Interviewer: The target is a DUF427 domain-containing protein from Didymodactylos carnosus.

Its sequence: MDCKQGLLFISALLMAAYCYPQKKNQQFQDETTDKIIPSSKEWKATWNNQIIARSKNTIIVEGNTYFPPESVQMEYLKSTDYHTTCKWKGVASYYSLIVDDKENENAAWYYPEPKPEATIIKHYVAFYKGISVEEEN

The starting minibinder: SQAERYLEVIAEIRKLAAKGKPELALKILLYLIQHMEHAKEARQEAMQKHGSLSLDVYYDVAELEEIEKQAQKILEILEEQIAANQ

Computed backbone of the complex, before any changes:
Amino acid sequence: MDCKQGLLFISALLMAAYCYPQKKNQQFQDETTDKIIPSSKEWKATWNNQIIARSKNTIIVEGNTYFPPESVQMEYLKSTDYHTTCKWKGVASYYSLIVDDKENENAAWYYPEPKPEATIIKHYVAFYKGISVEEEN
Amino acid sequence: SQAERYLEVIAEIRKLAAKGKPELALKILLYLIQHMEHAKEARQEAMQKHGSLSLDVYYDVAELEEIEKQAQKILEILEEQIAANQ
């Protein structure tokens, strides 16, 4: 079963079959073959005019940018009881964002006890639900 | 710390190898090696650009070097395990 988080950012008709396909260039053309792509590019997550996370040490998994916990402004995050399950990553736990008394419920997720293949993103945080996630430069 | 997270990945790789799953262990090891290379790049860029390190790019150099040595030894073991299975 595909991970729900990635599908929620993409158009509804392609969500389930298209969790993370990304057309690769090359006369070799094909499906995405790498699930986990470390990045040294700087990424930034912004919501309600506040930088929530910024890092040059993110990992991209199925099109979602995962931020190391040290790069996340945890004062804006509140743990919730909402959980989802990804077949190969395990059980995701969620945070709501609270910025200037505005709340974005369950808008961030992380894996506190990932399955083996996803161990490298343990505690990394990803964002959706209108949070801007942009590569800088 | 990032070093602690890398060591947890190493521990998981060792468990998979011990359970007779060297191909999955190798896949995860290659992700780890690539991540460590990117972390070194990010640290170098931060020092060149800002002359200082933020927490997300910081690591203790000796700790990372030791983790890289462990990763290299595990890589050799896994390659032998996989070759023996062919």

Designer: All structures and binding effects here are computed predictions, with no experimental measurement behind them.

Interviewer: The first variant is K49Y. In helix 2, the binder's Lys49 lies close to another positive charge, the target's Lys56. What happens?

Designer: Predicted binding is reduced, so the starting design remains our template. The variant has no reliable placement on the target. Removing a repulsion might seem helpful, but the contacts don't explain this result.

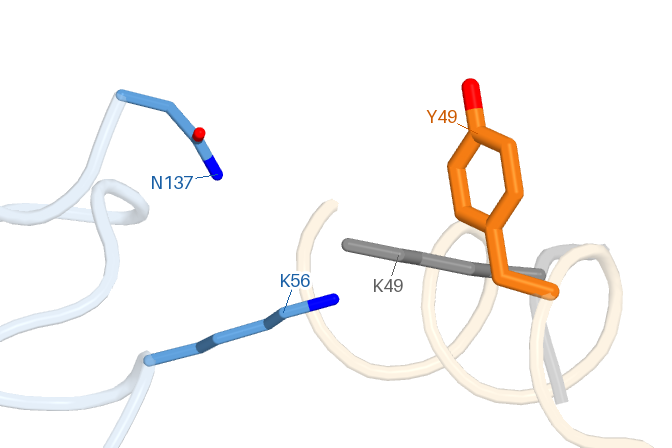
K49Y overlaid on the earlier pose near target Lys56 and Asn137, with the old side chain gray, the new one orange and target residues blue. Dashes in these pictures mark polar contacts in a single prediction; a bond that most other predictions lack is treated as absent in the text.

Interviewer: How about H35Y/H38M, also in helix 2? The binder's His35 rests against target Pro38 and Ile59 and hydrogen-bonds to Tyr124, while its His38 touches target Pro38 and Ser40.

Designer: The pair is predicted to weaken binding greatly, and no dependable pose emerges. A longer tyrosine may be unable to reproduce the His35 hydrogen bond, though either mutation could be responsible.

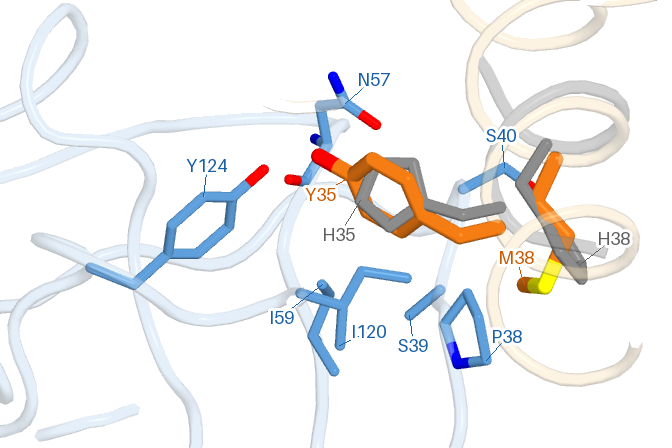
H35Y/H38M overlaid on the earlier pose, with target Pro38, Ser40, Ile59 and Tyr124.

Interviewer: What does L32I do? The binder's Leu32 only grazes target Ile120.

Designer: Predicted affinity is far lower, and the docking becomes uncertain. So faint a contact hardly accounts for that. Isoleucine branches close to the backbone, which may disturb the packing of helix 2.

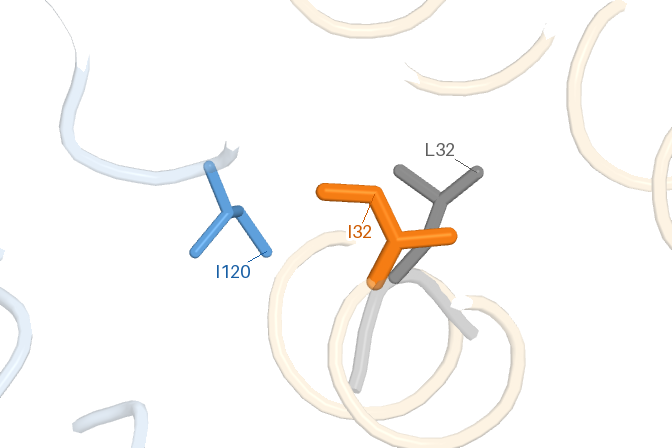
L32I overlaid on the earlier pose beside target Ile120.

Interviewer: Take L24N/I28Y. The binder's Leu24 and Ile28, a helical turn apart, both lean on target Glu117.

Designer: Together they are predicted to diminish binding sharply, with no convincing complex. Asparagine offers less nonpolar surface and tyrosine needs more room, so either could spoil the fit against that loop.

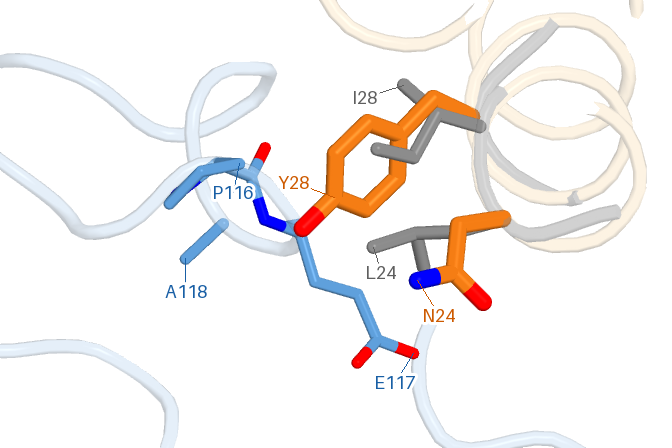
L24N/I28Y overlaid on the earlier pose, with target Pro116, Glu117 and Ala118.

Interviewer: In helix 1, E12R replaces a glutamate that lies against target Pro116. How does it fare?

Designer: Predicted binding is much reduced, and the binder's position is unresolved. The mutation lengthens the side chain and reverses its charge, which may be unwelcome near the target's Lys115.

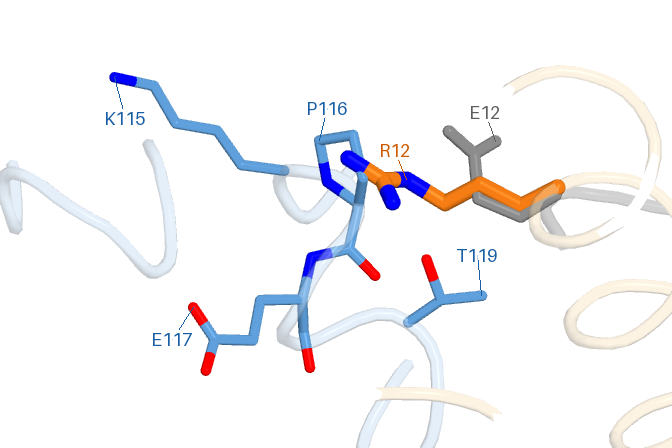
E12R overlaid on the earlier pose, with target Lys115, Pro116, Glu117 and Thr119.

Interviewer: And K27H/A42I? The binder's Lys27 has no consistent target partner, and its Ala42 touches target Lys56.

Designer: This variant has far lower predicted affinity and no trustworthy pose. Isoleucine may crowd a space that suits alanine, or histidine may forfeit a loose attraction to target Glu117. The effects can't be separated.

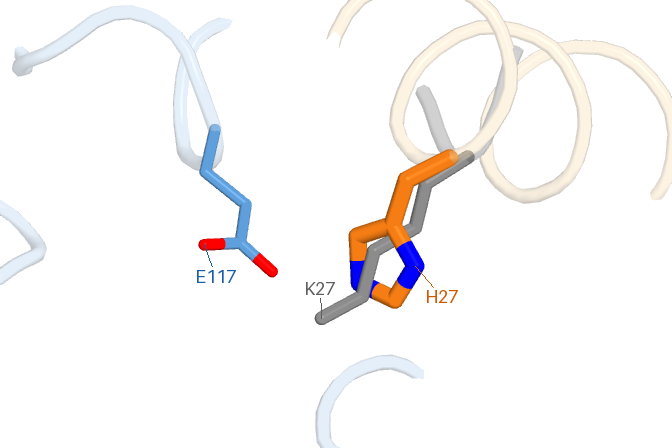
K27H overlaid on the earlier pose near target Glu117.

Interviewer: K49I returns to the binder lysine near target Lys56. What is the result?

Designer: It is predicted to weaken binding severely, again without a clear placement. Both replacements remove the like charge and neither helps. Perhaps lysine serves the binder's own helix better than these more hydrophobic residues.

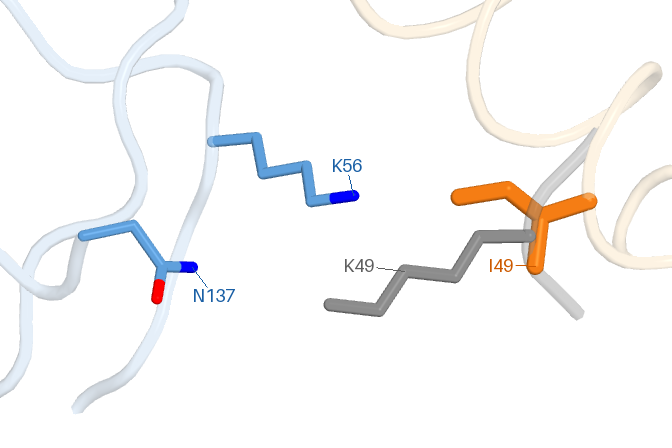
K49I overlaid on the earlier pose near target Lys56 and Asn137.

Interviewer: Consider L24Y/H38Y. The binder's Leu24 contacts target Glu117, and its His38 contacts target Pro38 and Ser40.

Designer: The combination is predicted to boost binding greatly and becomes the template. Tyr24 touches target Asp30 and Glu117, hydrogen-bonding to the latter, while Tyr38 covers target Pro38, Ser39 and Ser40. A broader aromatic ring plausibly suits that proline and its small neighbours.

The pose also shifts. Binder Leu26, Lys27 and Leu75 now meet target Leu14, Asp34 and Ile10 respectively, and binder Asp56 loses its hydrogen bond to target Ser55. Neither tyrosine can take sole credit.

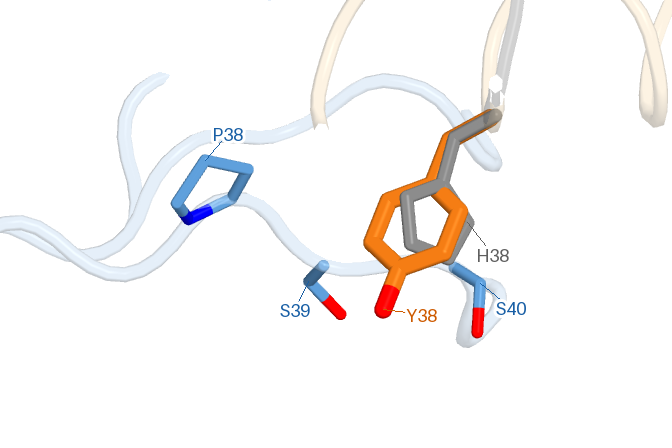
H38Y with target Pro38, Ser39 and Ser40, the old binder overlaid on the new pose.

Interviewer: On that template, what about L30V? The binder's Leu30 makes no lasting contact with the target.

Designer: Predicted affinity is much lower, and the pose is in doubt. The contacts offer no explanation, although valine is smaller and generally less comfortable in a helix than leucine.

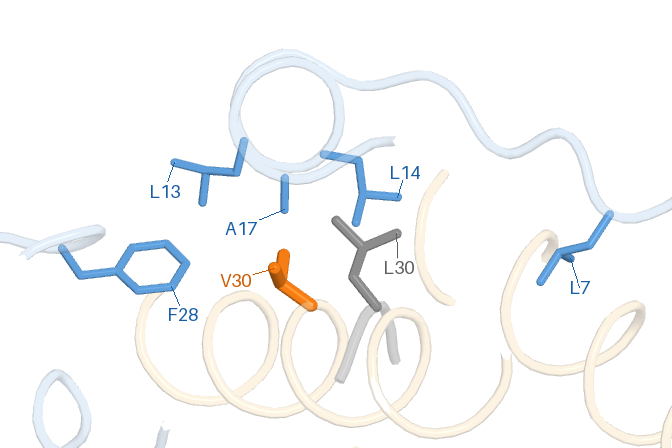
L30V with target Leu7, Leu13, Leu14, Ala17 and Phe28.

Interviewer: R5H changes helix 1, where the binder's Arg5 touches target Pro69 and Tyr124 and forms a salt bridge with Glu70. What follows?

Designer: Predicted binding is improved, and His5 joins the template. It hydrogen-bonds to the backbone of target Ile120 and nestles against Ile120, Lys122 and Tyr124. A compact, mostly neutral ring may suit the space beside that lysine well enough to outweigh the lost salt bridge.

As the pose moves, binder His35 trades a hydrogen bond to target Asn57's backbone for other contacts with that residue. Binder Leu26 and Lys27 give up their recent contacts.

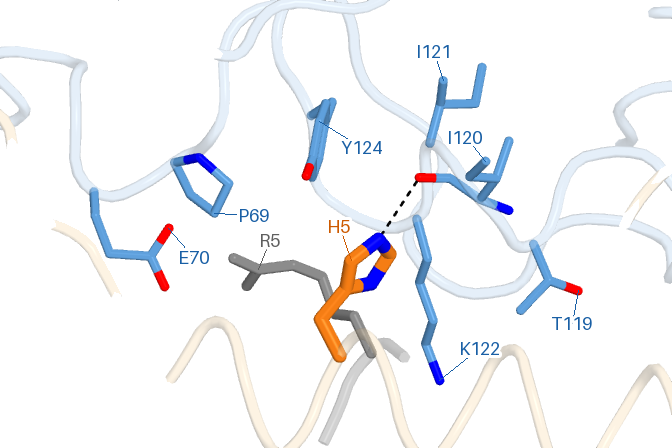
R5H with target Pro69, Glu70, Ile120, Lys122 and Tyr124.

Interviewer: What about E12N/H35L? The binder's Glu12 now touches target Pro116 and Thr119. Its His35 contacts target Pro38, Asn57, Ile59 and Tyr124, with hydrogen bonds to Asn57 and Tyr124.

Designer: These mutations are predicted to diminish binding greatly. In a shifted pose, Asn12 keeps both contacts and adds a hydrogen bond to target Thr119. Leu35 touches target Pro38, Ile59 and Ile120 and retains a backbone hydrogen bond to Asn57, but its side chain can make none. That loss is a likely cause, though Asn12 may contribute.

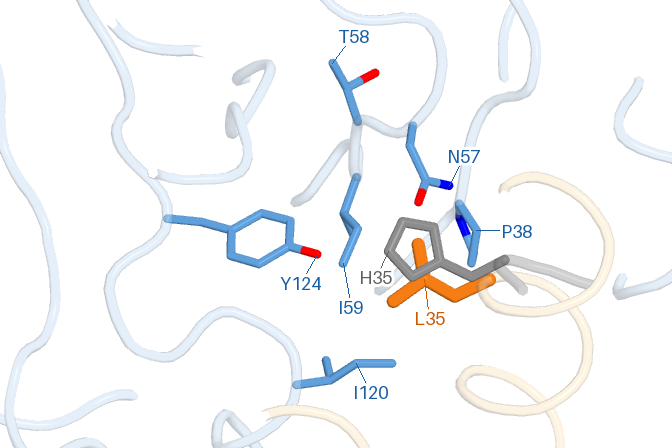
H35L with target Pro38, Asn57, Ile59, Ile120 and Tyr124.

Interviewer: Q34N/H35Y alters that same histidine and the binder's Gln34, which lies against target Pro38. How does it compare?

Designer: Its predicted affinity is far lower than the template's, with no settled arrangement. The shorter asparagine may fall short of the proline, and tyrosine may be too large for the histidine's site.

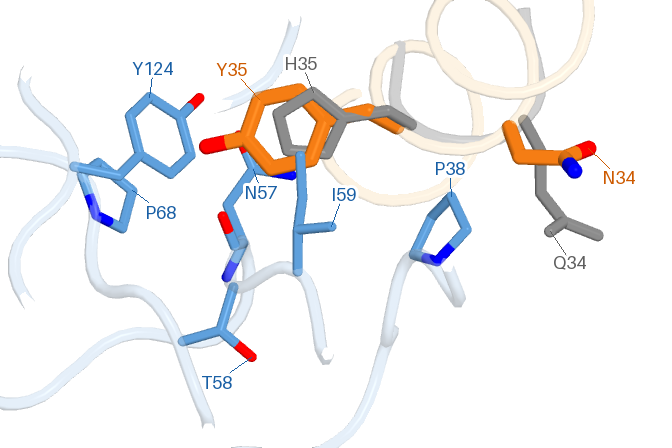
Q34N/H35Y overlaid on the earlier pose, with target Pro38, Asn57, Ile59 and Tyr124.

Interviewer: And L32P/E45N? The binder's Leu32 brushes target Ile120, while its Glu45 forms a salt bridge with target Lys56.

Designer: Predicted binding is heavily reduced, and no credible complex forms. Proline lacks the backbone hydrogen a helix needs, and asparagine lacks the charge for a salt bridge. Either could do the damage.

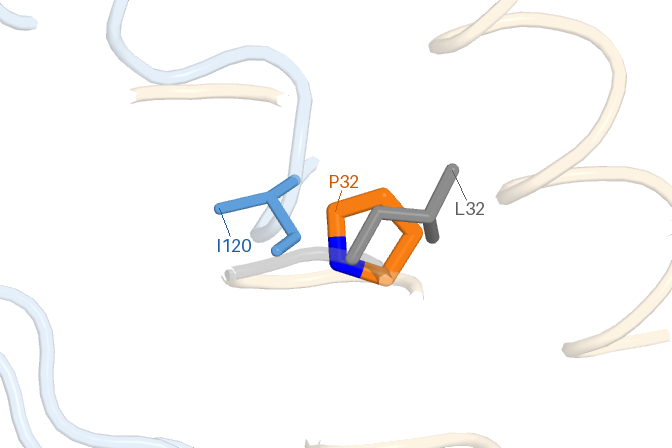
L32P overlaid on the earlier pose beside target Ile120.

Interviewer: What happens with Q34Y alone, at the binder glutamine touching target Pro38?

Designer: It is predicted to weaken binding a great deal, leaving the pose undetermined. Aromatic rings often stack well on proline, but binder His35 and Tyr38 already flank this one, so another may not fit.

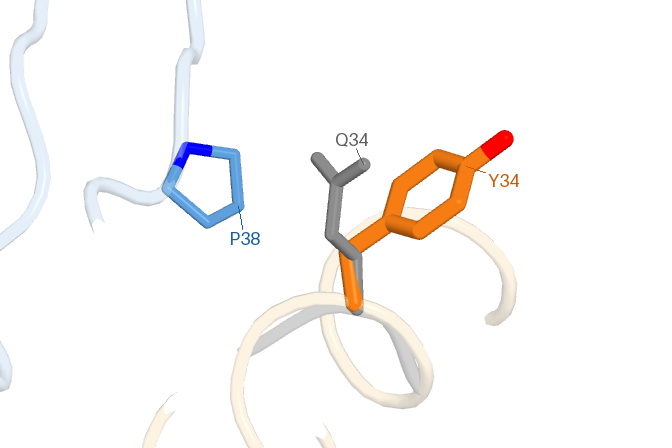
Q34Y overlaid on the earlier pose beside target Pro38.

Interviewer: H5R/H35F replaces two binder histidines. His5 bonds to the backbone of target Ile120, His35 bonds to target Asn57 and Tyr124, and both touch Tyr124. What is the effect?

Designer: Predicted affinity is much lower, and the binder finds no secure placement. Arg5 undoes an earlier gain, but previous templates tolerated it. That casts suspicion on Phe35, whose ring cannot make histidine's hydrogen bonds.

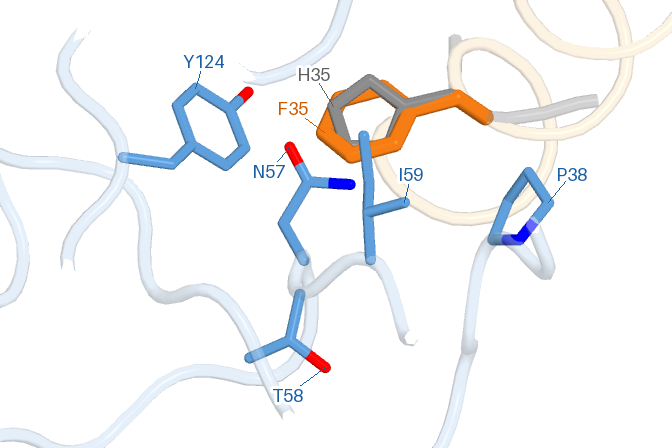
H35F overlaid on the earlier pose, with target Pro38, Asn57, Ile59 and Tyr124.

Interviewer: How about H5G/H35Y, at those same two histidines beside target Tyr124?

Designer: This pair is predicted to diminish binding steeply and gives no reliable pose. Glycine removes the side chain that touched target Ile120, Lys122 and Tyr124, and may loosen helix 1. Tyr35 has now fared poorly with three different partners, which suggests a bad fit without proving it.

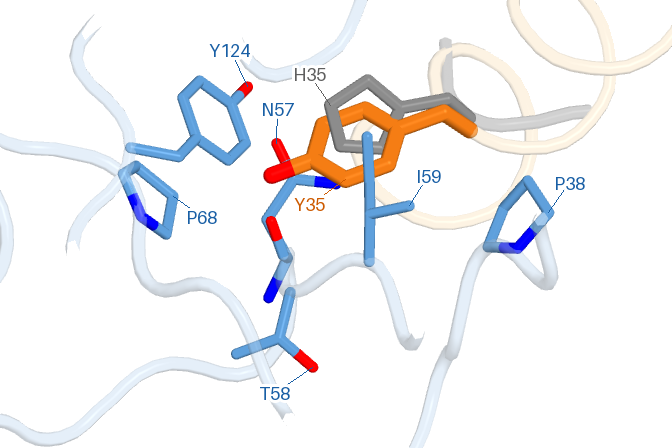
H35Y overlaid on the earlier pose, with target Pro38, Asn57, Ile59 and Tyr124.

Interviewer: Take Y24L/Y58W. In the current template, the binder's Tyr24 touches target Asp30, and its Tyr58, in helix 3, has no regular target contact.

Designer: The variant is predicted to strengthen binding, so both mutations are carried forward. The restored Leu24 lies against target Glu117, while Trp58 likewise makes no persistent contact. The pose shifts, and binder Tyr31 loses its contacts with target Thr33 and Pro38, including a hydrogen bond to the Thr33 backbone.

These contacts don't readily explain the gain, and tryptophan may act within the binder itself. Tyr24 is dispensable here, which hints that Tyr38 mattered more in their earlier pairing.

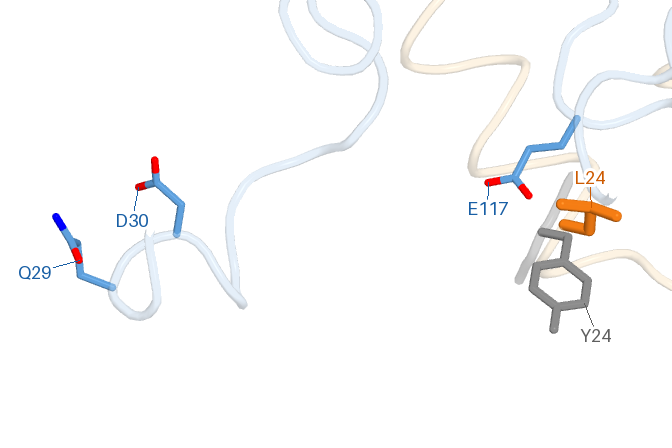
Y24L with target Gln29, Asp30 and Glu117.

Interviewer: What does H5V/A39N do? The binder's His5 sits against target Ile120, Lys122 and Tyr124, and its Ala39 just reaches target Asn57.

Designer: Predicted binding is greatly reduced, with no well-defined complex. Valine cannot supply histidine's hydrogen bond to the Ile120 backbone, and asparagine may crowd the space next to His35. The template stays as it is.

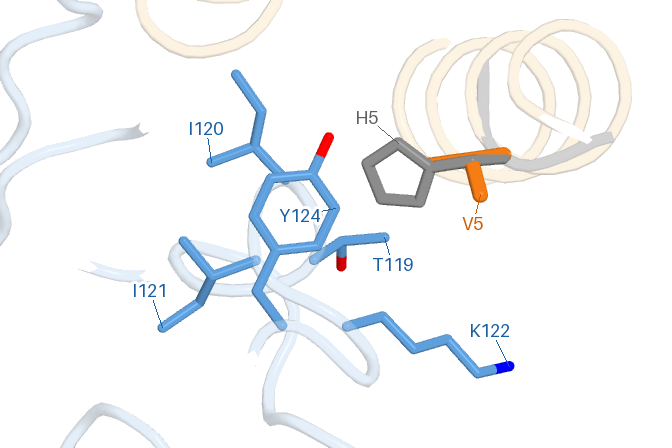
H5V overlaid on the earlier pose, with target Ile120, Lys122 and Tyr124.

Interviewer: Which design comes out best overall?

Designer: The template from Y24L/Y58W, which differs from the start by R5H/H38Y/Y58W. Its predicted affinity is far higher than the starting design's, and its interface is modelled with confidence.

Its sequence: SQAEHYLEVIAEIRKLAAKGKPELALKILLYLIQHMEYAKEARQEAMQKHGSLSLDVWYDVAELEEIEKQAQKILEILEEQIAANQ

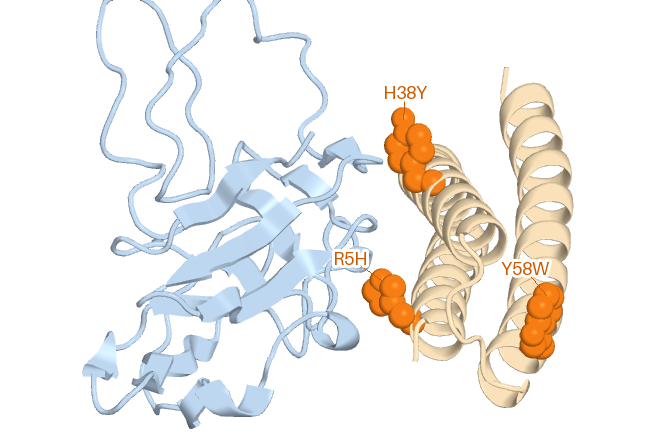
The whole final complex, with the target pale blue, the binder pale orange and side chains that differ from the start as orange spheres.

Interviewer: So what does this target want from a binder?

Designer: The predictions favor two helices, with a histidine from each meeting target Tyr124. Binder His5 also hydrogen-bonds to the target's Ile120 backbone, while His35 bonds to Tyr124 and touches Pro38, Asn57 and Ile59. Compact rings able to make hydrogen bonds seem to suit both sites, though His35 is only ever replaced alongside another mutation.

Around target Pro38, they favor glutamine at binder position 34 and a broad aromatic, Tyr38, that extends over the neighbouring serines. Binder Tyr31 covers target Asp34 and Ile36. Against the target's Pro116 to Thr119 loop, binder Val9, Glu12, Leu16 and Leu24 provide mostly modest, nonpolar contact. Opposite charges pair around the edges: binder Glu8 with target Lys122, Lys27 with Glu117, and Glu45 with Lys56, beside the small binder Ala42.

The predictions argue against arginine at binder position 12, tyrosine at 34, tyrosine or isoleucine at 49, and probably large aromatics or leucine at 35. They also favor keeping binder Leu30 and Leu32, where even conservative swaps sharply lower predicted affinity despite little direct contact with the target.